Interviewer: The target is UPF0102 protein AL1_13060 from Rikenellaceae, possibly just one domain of it: MTAAAETGRAGERAATEYLRRAGYEICALNWRQGRYELDIVACREGVLHFVEVKTRRSGSLTPPEAAATQRKFRALSRAAACYLRTVGWEGEVQFDLAAAEAAADGSVRVELIENALEYNW

The starting design is a 65-residue minibinder: REEIRRAFEREYLRVRDSPSAFSDFMKFLVKQQAKTGDEEIQDAQFEAYDEFRDKLIEYRRRLAQ

Predicted structure:
């Protein structure tokens, strides 16, 4: 297991715990069907949230890739649509970003950015 | 294909003055795509979505002036 893979897993664990503490019910983690992938699917107050997790280390100089964000939007839309069709959800949906920052001491801070369509996709 | 475009045009006109227009339009796209497993239809929906999302960006820019 690489250091990058362990950092990503730590970010996903921290985001999941953050959502649970905030009252979300976790419906799926790392959901996959064919080529479709969803990081976290969570529900709160009748809204189904598709939460993308983005993890970086504190002090990292690696910026997010903005152009890849647009291509990831189409992949996310297809994956979310597949999920909705599979489970038969007809209610409200929302797309959020969990920005996770991993510190050198192993701690992870999480910020939930709701409706993050135009910011980090 | 023209039917799909008309549906996205109607939704664009409905939401473009809303403070949550971009989010509402994206949610509409995903819900439309959830109604079908046909990737050719989904591709046409993305094309319609992109066309009217570009119009929404321009419309909102004019309002900010």
């Amino acid at each position: 297991m690489t250091a990058a893979a362990e950092t990503g897993r730590a970010g996903e664990r921290a985001a999941t715990e953050y959502l649970r503490r905030a009252g979300y019910e976790i419906c799926a983690l790392n959901w996959r069907q064919g080529r479709y992938e969803l990081d976290i699917v969570a529900c709160r107050e009748g809204v189904l949230h598709f939460v993308e997790v983005k993890t970086r280390r504190s002090g990292s100089l690696t910026p997010p890739e903005a152009a890849a964000t647009q291509r990831k939007f189409r992949a996310l839309s297809r994956a979310a649509a597949c999920y909705l069709r599979t489970v038969g959800w007809e209610g409200e949906v929302q797309f959020d970003l969990a920005a996770a920052e991993a510190a050198a001491d192993g701690s992870v801070r999480v910020e939930l950015i709701e409706n993050a369509l135009e910011y980090n996709w | 294909r023209e039917e799909i475009r008309r549906a996205f045009e109607r939704e664009y006109l409905r939401v473009r003055d809303s403070p949550s227009a971009f989010s509402d339009f994206m949610k509409f796209l995903v819900k439309q795509q959830a109604k079908t497993g046909d990737e050719e239809i989904q591709d046409a929906q993305f094309e319609a979505y992109d066309e009217f999302r570009d119009k929404l960006i321009e419309y909102r820019r004019r309002l900010a002036q």

Where does it sit?

Designer: Its second and third helices cover a target helix and the neighboring strands and loops. There the target offers hydrophobic Phe73, Ala81, Phe95 and Leu117, alongside charged Arg35, Arg74, Arg78, Arg85 and Glu92. All structures and outcomes here come from computation, not experiment.

Interviewer: Compare each variant with its parent, the best design so far. Does p.Gln42Lys help or hurt?

Designer: It is predicted to hurt. Binder Gln42 hydrogen-bonds to target Arg78, whereas the lysine ends up near target Arg85, with the binder in a different pose. Repulsion between positive charges is a plausible cause.

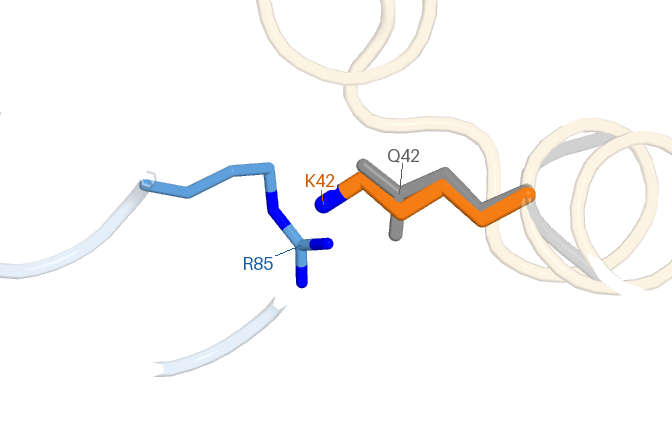
Overlay for p.Gln42Lys, with the old side chain in gray, the new one in orange and target Arg85 in blue. Throughout, dashed lines are the polar contacts of just the one model drawn; the description keeps to bonds found in a majority of the models.

Interviewer: Would p.Lys27Arg + p.Leu29Trp be expected to raise or lower binding?

Designer: Lower it sharply, most likely. Binder position 27 keeps its salt bridge to target Glu92, and Trp29 adds target Ser77 to leucine's contact with Phe73. But binder Phe46 loses target Ser77 and Arg78, and binder Asp50 loses target Arg74. The bulky indole may crowd the third helix, though neither change is isolated.

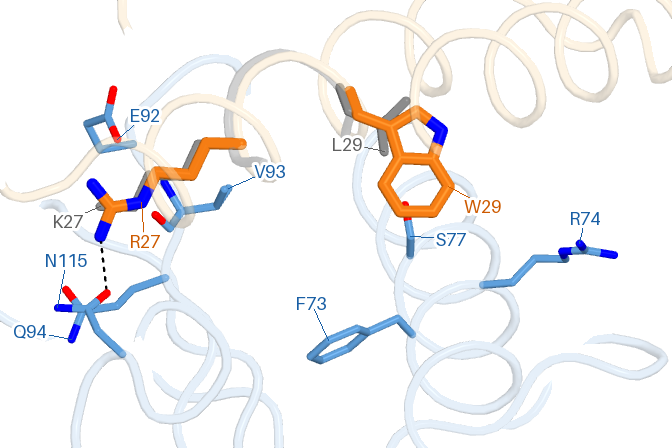
The changes p.Lys27Arg + p.Leu29Trp, with target Phe73, Arg74, Ser77 and Glu92.

Interviewer: Quick check on p.Met26Trp + p.Gln33Trp: gain, loss or wash?

Designer: A predicted wash. Binder Trp26 keeps methionine's contacts and also reaches target Ser77, Ala80 and Gln94. Binder Trp33 trades hydrogen bonds for packing against target Ser77, Arg78 and Ala81. Meanwhile binder Lys27, Leu29 and Val30 lose some packing, which may cancel the gains.

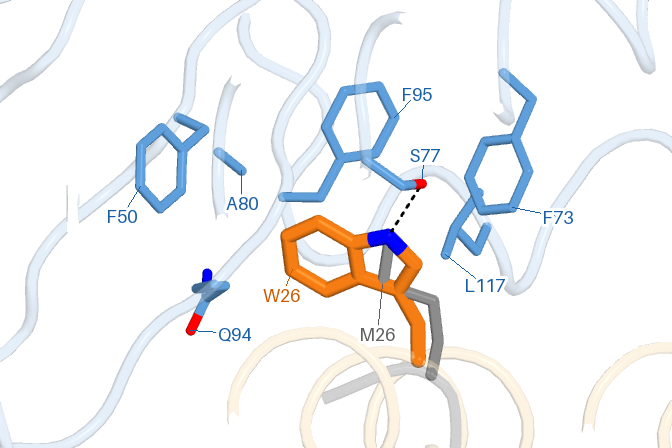
The change p.Met26Trp among target Phe73, Ser77, Phe95 and Leu117.

Interviewer: If the parent acquires p.Glu39Asp, which way does binding move?

Designer: Far downward, in the prediction. Binder Glu39 forms a salt bridge with target Arg35, but aspartate, one methylene shorter, finds no lasting partner. The pose shifts, and binder Gln33 and Thr36 lose hydrogen bonds to target Ser77 and Arg85, respectively. That wider disturbance may account for the size of the drop.

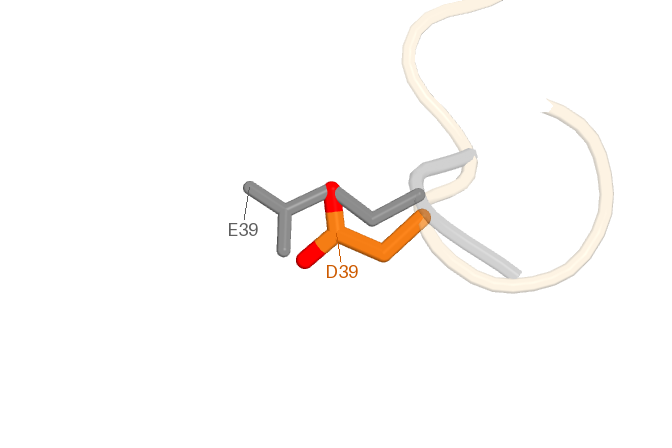
Overlay of the binder side chains for p.Glu39Asp.

Interviewer: Is the p.Lys31Asn variant going to bind worse?

Designer: Yes, it is expected to. Binder Lys31 hydrogen-bonds to the backbone of target Gly91, while asparagine only grazes target Leu84 and Val93. It is probably too short to reach the loop holding Gly91.

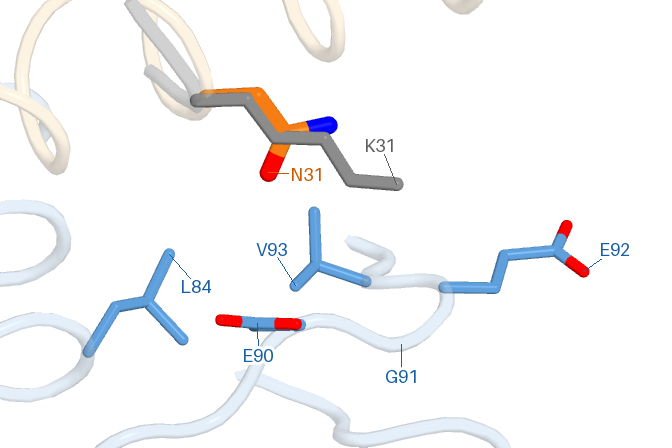
The change p.Lys31Asn beside target Leu84, Gly91 and Val93.

Interviewer: True or false: p.Gln33Asn strengthens binding.

Designer: False; predicted binding weakens. The binder's backbone at position 33 still hydrogen-bonds to target Arg85, but the bond to target Ser77 disappears. The same amide on a shorter arm apparently cannot span the gap.

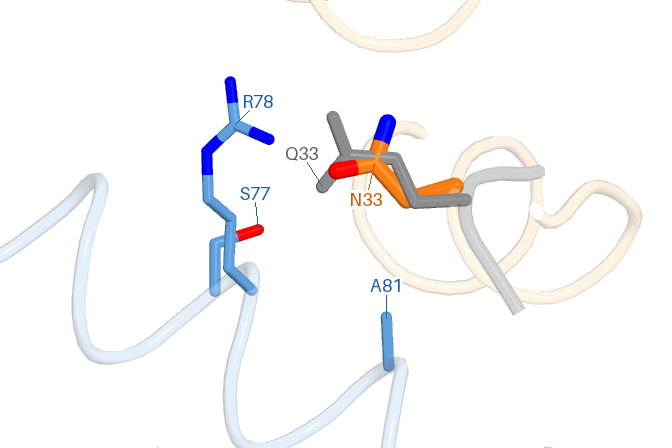
The change p.Gln33Asn facing target Ser77, Arg78 and Ala81.

Interviewer: Does p.Gln33Met help or hurt?

Designer: It helps in the prediction, and this variant becomes the parent. Methionine gives up glutamine's hydrogen bonds and lies against target Ser77 and Arg78. Target Arg85 now bonds to the binder's backbone at Ala34 and Lys35 instead of positions 33 and 36. A flexible nonpolar chain may fit this helix face better than an amide, since even arginine offers a hydrocarbon stem to rest on.

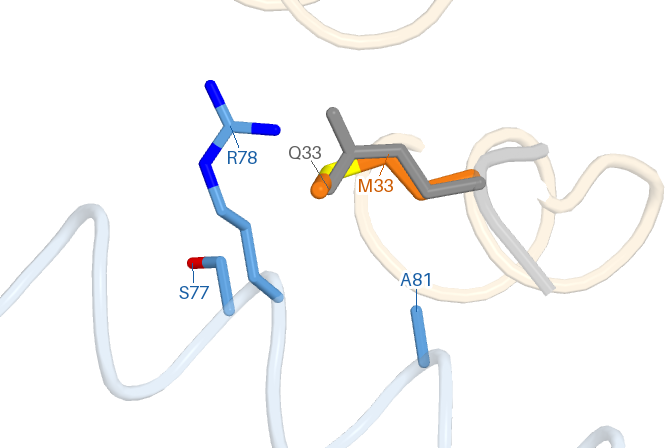
The change p.Gln33Met facing target Ser77, Arg78 and Ala81.

Interviewer: Relative to that parent, would p.Met33Lys + p.Asp43Asn raise or lower binding?

Designer: Lower it greatly, by the prediction. In the parent, binder Met33 rests on target Arg78 and binder Asp43 forms a salt bridge with it. The variant cannot be placed reliably, so its contacts are unknown. Adding positive charge and removing negative charge beside an arginine is plausibly unfavorable.

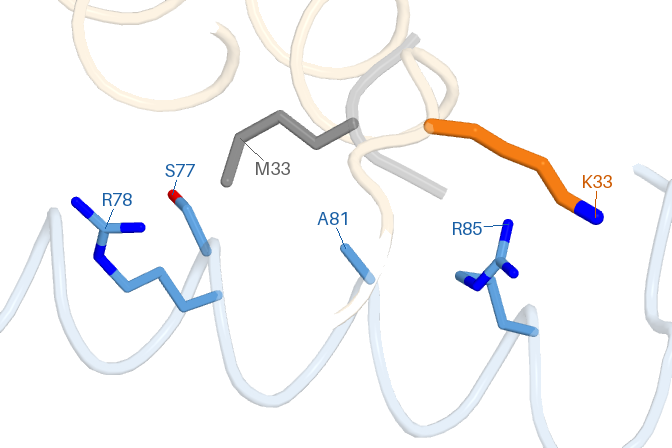
Overlay for p.Met33Lys, with target Ser77, Arg78, Ala81 and Arg85.

Interviewer: And p.Lys31Ser + p.Gln42Asn: gain, loss or wash?

Designer: A computed loss. Binder Lys31, which leans on target Val93 in this parent, becomes a serine with no stable contact. Binder Asn42 only brushes target Arg78, where glutamine makes a hydrogen bond. Both changes shorten the reach, and new backbone bonds to target Glu118 apparently fail to compensate.

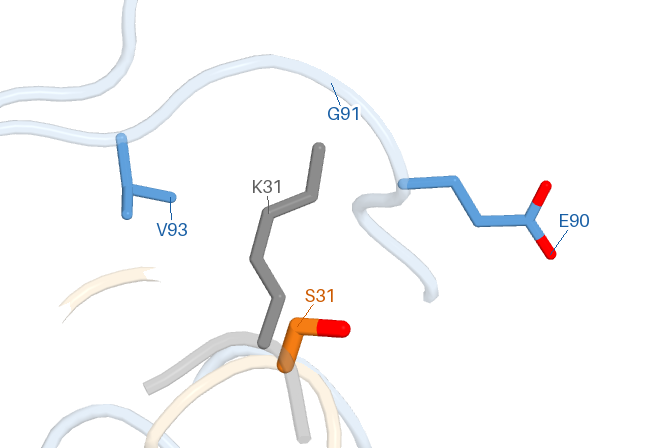
The change p.Lys31Ser with target Glu90, Gly91 and Val93.

Interviewer: Suppose the current parent, carrying Met33, acquires p.Glu39Asp. Where does binding go?

Designer: Probably nowhere; the prediction stays flat. The salt bridge to target Arg35 fades to a marginal contact, but this time the pose holds, and binder Arg53 gains packing against target Tyr119. The cost of this change evidently depends on the parent, perhaps because binder Met33 steadies the interface.

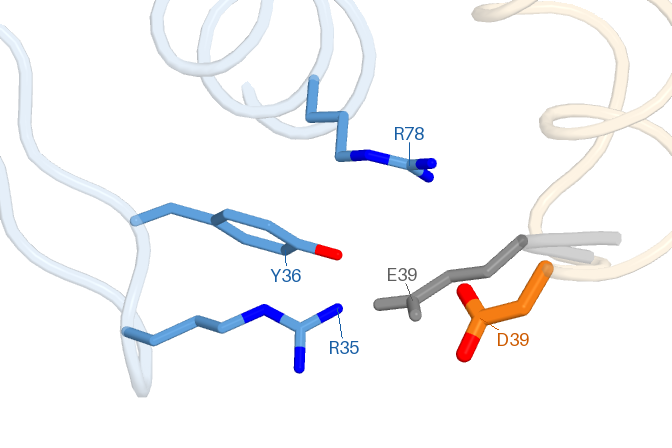
The change p.Glu39Asp with target Arg35, Tyr36 and Arg78.

Interviewer: Will the p.Ala34Gly + p.Gln42Gly variant bind worse?

Designer: Yes, far worse, as modelled. Binder Ala34 nestles against target Ala81 and Leu84, and its backbone bonds to target Arg85; glycine keeps only a faint touch on that arginine. At binder position 42, the hydrogen bond to target Arg78 goes, and the whole binder takes a different pose. Glycine also tends to loosen helices, and here it enters both helices that face the target, so lost contacts and added flexibility may both contribute.

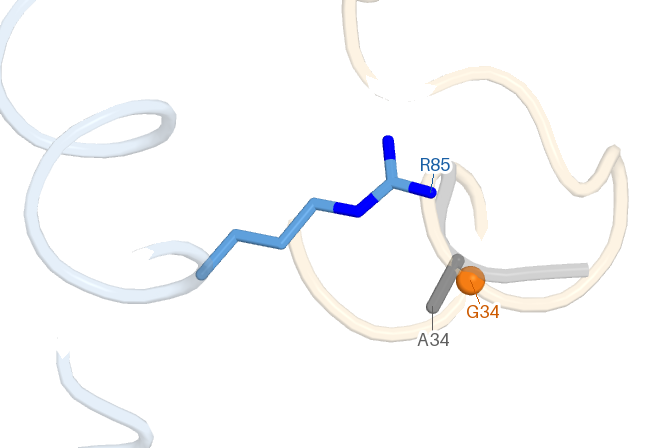
Overlay for p.Ala34Gly, with target Arg85.

Interviewer: True or false: p.Thr36Val strengthens binding.

Designer: False; predicted binding is essentially unchanged. At this binder loop position, threonine and the similarly shaped valine both just skim target Arg85, so the hydroxyl seems to matter little. Binder Met33 picks up a contact with target Ala81 without evident benefit, and the parent stays the same.

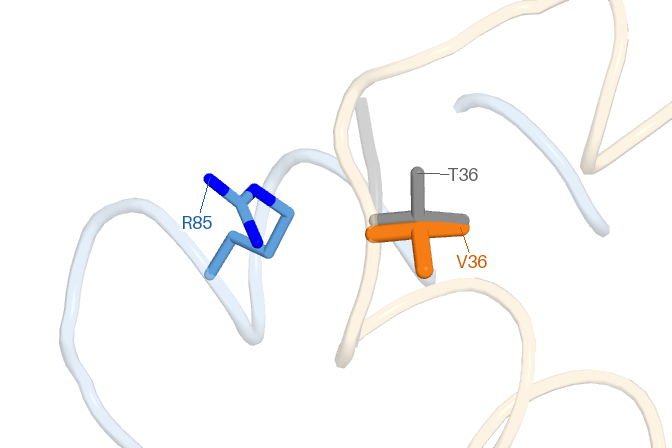
The change p.Thr36Val beside target Arg85.

Interviewer: Does p.Lys35Ile + p.Arg53Gly help or hurt?

Designer: It is expected to hurt. Binder position 35 bonds to target Arg85 through its backbone, so isoleucine keeps that link. Binder Arg53, in the third helix, forms a salt bridge with target Glu118 in this parent, while glycine merely brushes target Trp121. The lost bridge or a looser helix could outweigh binder Ile57's new contact with that tryptophan, though the two changes cannot be separated.

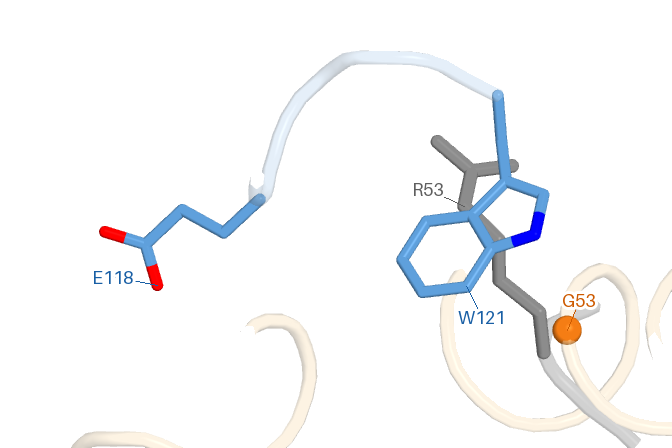
The change p.Arg53Gly with target Glu118 and Trp121.

Interviewer: Would p.Phe25Leu + p.Met26Pro be expected to raise or lower binding?

Designer: Raise it, according to the prediction, and this variant becomes the parent. Binder position 25 has no lasting target contact with either side chain. Binder Pro26 stays against target Phe73 and Leu117 but gives up methionine's contact with target Phe95. Farther along, binder Lys31 gains a salt bridge to target Glu92, and binder Met33 reaches target Ala81.

The contacts at the changed positions do not explain the gain. Proline is often tolerated near the start of a helix, and the smaller pair may let the second helix settle differently. Neither change can take the credit alone.

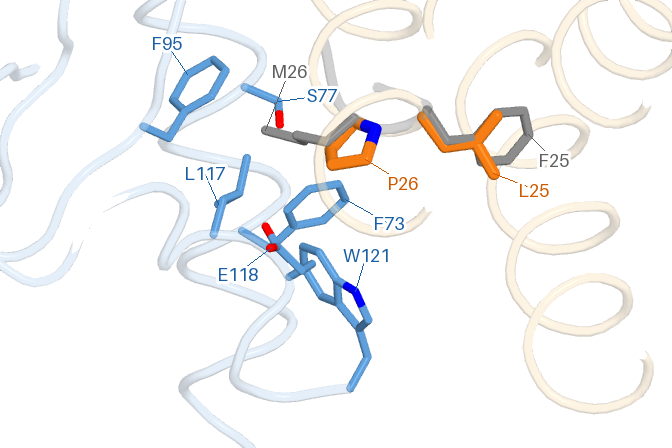
The changes p.Phe25Leu + p.Met26Pro, with target Phe73, Ser77, Phe95 and Leu117.

Interviewer: On that parent, is p.Tyr49His + p.Asp50Glu a gain, a loss or a wash?

Designer: A computed wash. Binder His49 lies against target Phe73, as tyrosine does. Binder Glu50 drops aspartate's salt bridge to target Arg74, but binder Glu47, a helical turn away, takes it over. Keeping a ring on the phenylalanine and an acid on the arginine may be enough, even though binder Met33 and Phe46 lose some packing.

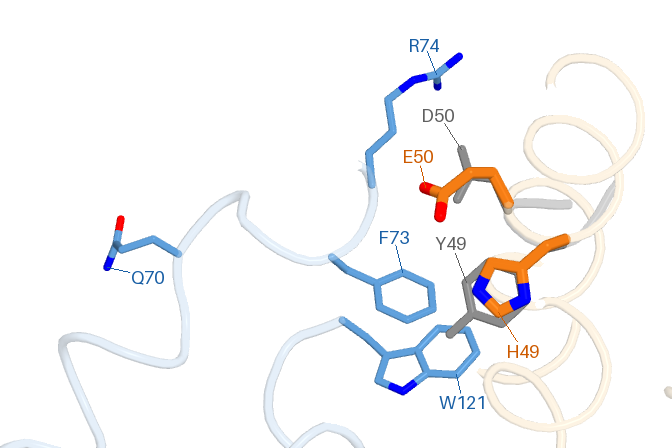
The changes p.Tyr49His + p.Asp50Glu, with target Gln70, Phe73, Arg74 and Trp121.

Interviewer: If the parent acquires p.Val15Ile, which direction does binding move?

Designer: Probably neither way; modelled binding stays level. Position 15 is in the binder's first helix, and neither side chain holds a contact with the target, so the extra methylene presumably has little to act on.

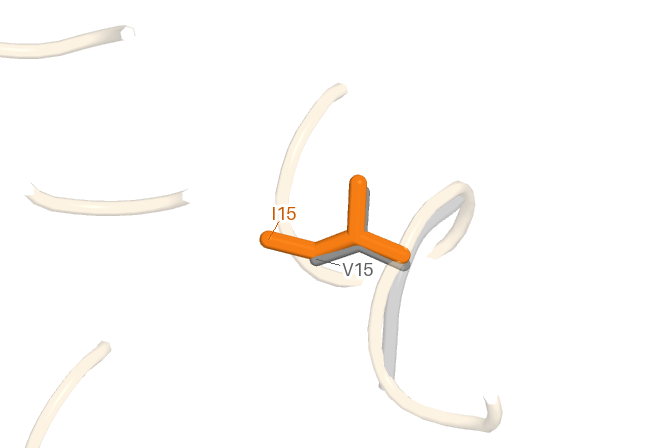
The binder side chains for p.Val15Ile.

Interviewer: Is the p.Lys27Asn + p.Arg53Val variant going to bind worse?

Designer: Yes, much worse in the prediction. Binder Lys27 stretches along target Val93, Gln94 and Phe95 and hydrogen-bonds to target Asn115. Asparagine reaches only Val93, touching it and bonding to its backbone. Binder Ser23 also loses target Asn115, and binder Lys31 loses its bridge to target Glu92. Binder Arg53 only grazes target Gln70 in this parent, and valine has no stable partner. The lost contacts cluster around position 27, but no variant isolates that change.

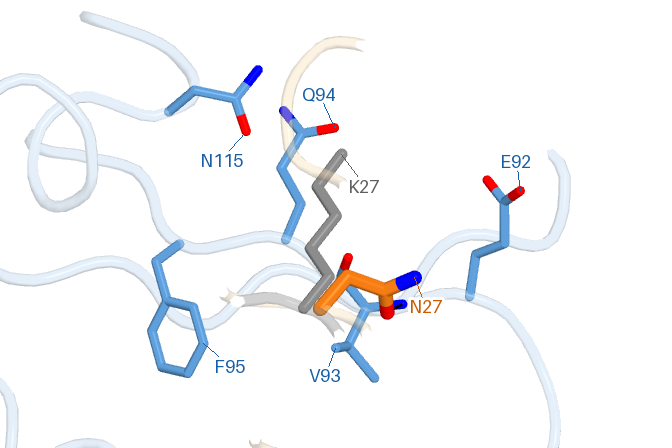
The change p.Lys27Asn with target Glu92, Val93, Gln94, Phe95 and Asn115.

Interviewer: Which design comes out best overall?

Designer: The one carrying p.Phe25Leu + p.Met26Pro + p.Gln33Met. It is predicted to bind far better than the starting design, with a confidently modelled interface. Its sequence is: REEIRRAFEREYLRVRDSPSAFSDLPKFLVKQMAKTGDEEIQDAQFEAYDEFRDKLIEYRRRLAQ

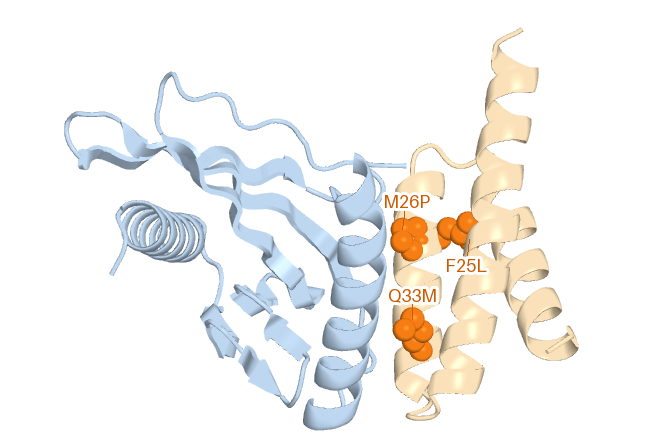
The final complex, with the target in pale blue, the binder in pale orange and the side chains of p.Phe25Leu + p.Met26Pro + p.Gln33Met as orange spheres.

Interviewer: So what does this target want from a binder?

Designer: The predictions favor a largely nonpolar face on the binder's second helix. Pro26, introduced together with Leu25, joins Leu29, Val30 and Ala34 to cover target Phe73, Ala81, Leu84, Phe95 and Leu117. At binder position 33, methionine does better than either amide. Long lysines at binder positions 27 and 31 reach the target strand from Glu92 to Phe95.

On the third helix, the predictions favor acidic and polar partners for the target's arginines: binder Glu39 for target Arg35, Gln42 and Asp43 for target Arg78, and Asp50 or a nearby acid for target Arg74. The rings of binder Phe46 and Tyr49 add packing against the target helix.

They argue against positive charge near target Arg78 and Arg85, and against shortening the long polar side chains, although the cost at binder position 39 depends on the parent. Variants with glycine in the contacting helices or tryptophan at binder position 29 also fare poorly, though that evidence comes only from paired changes.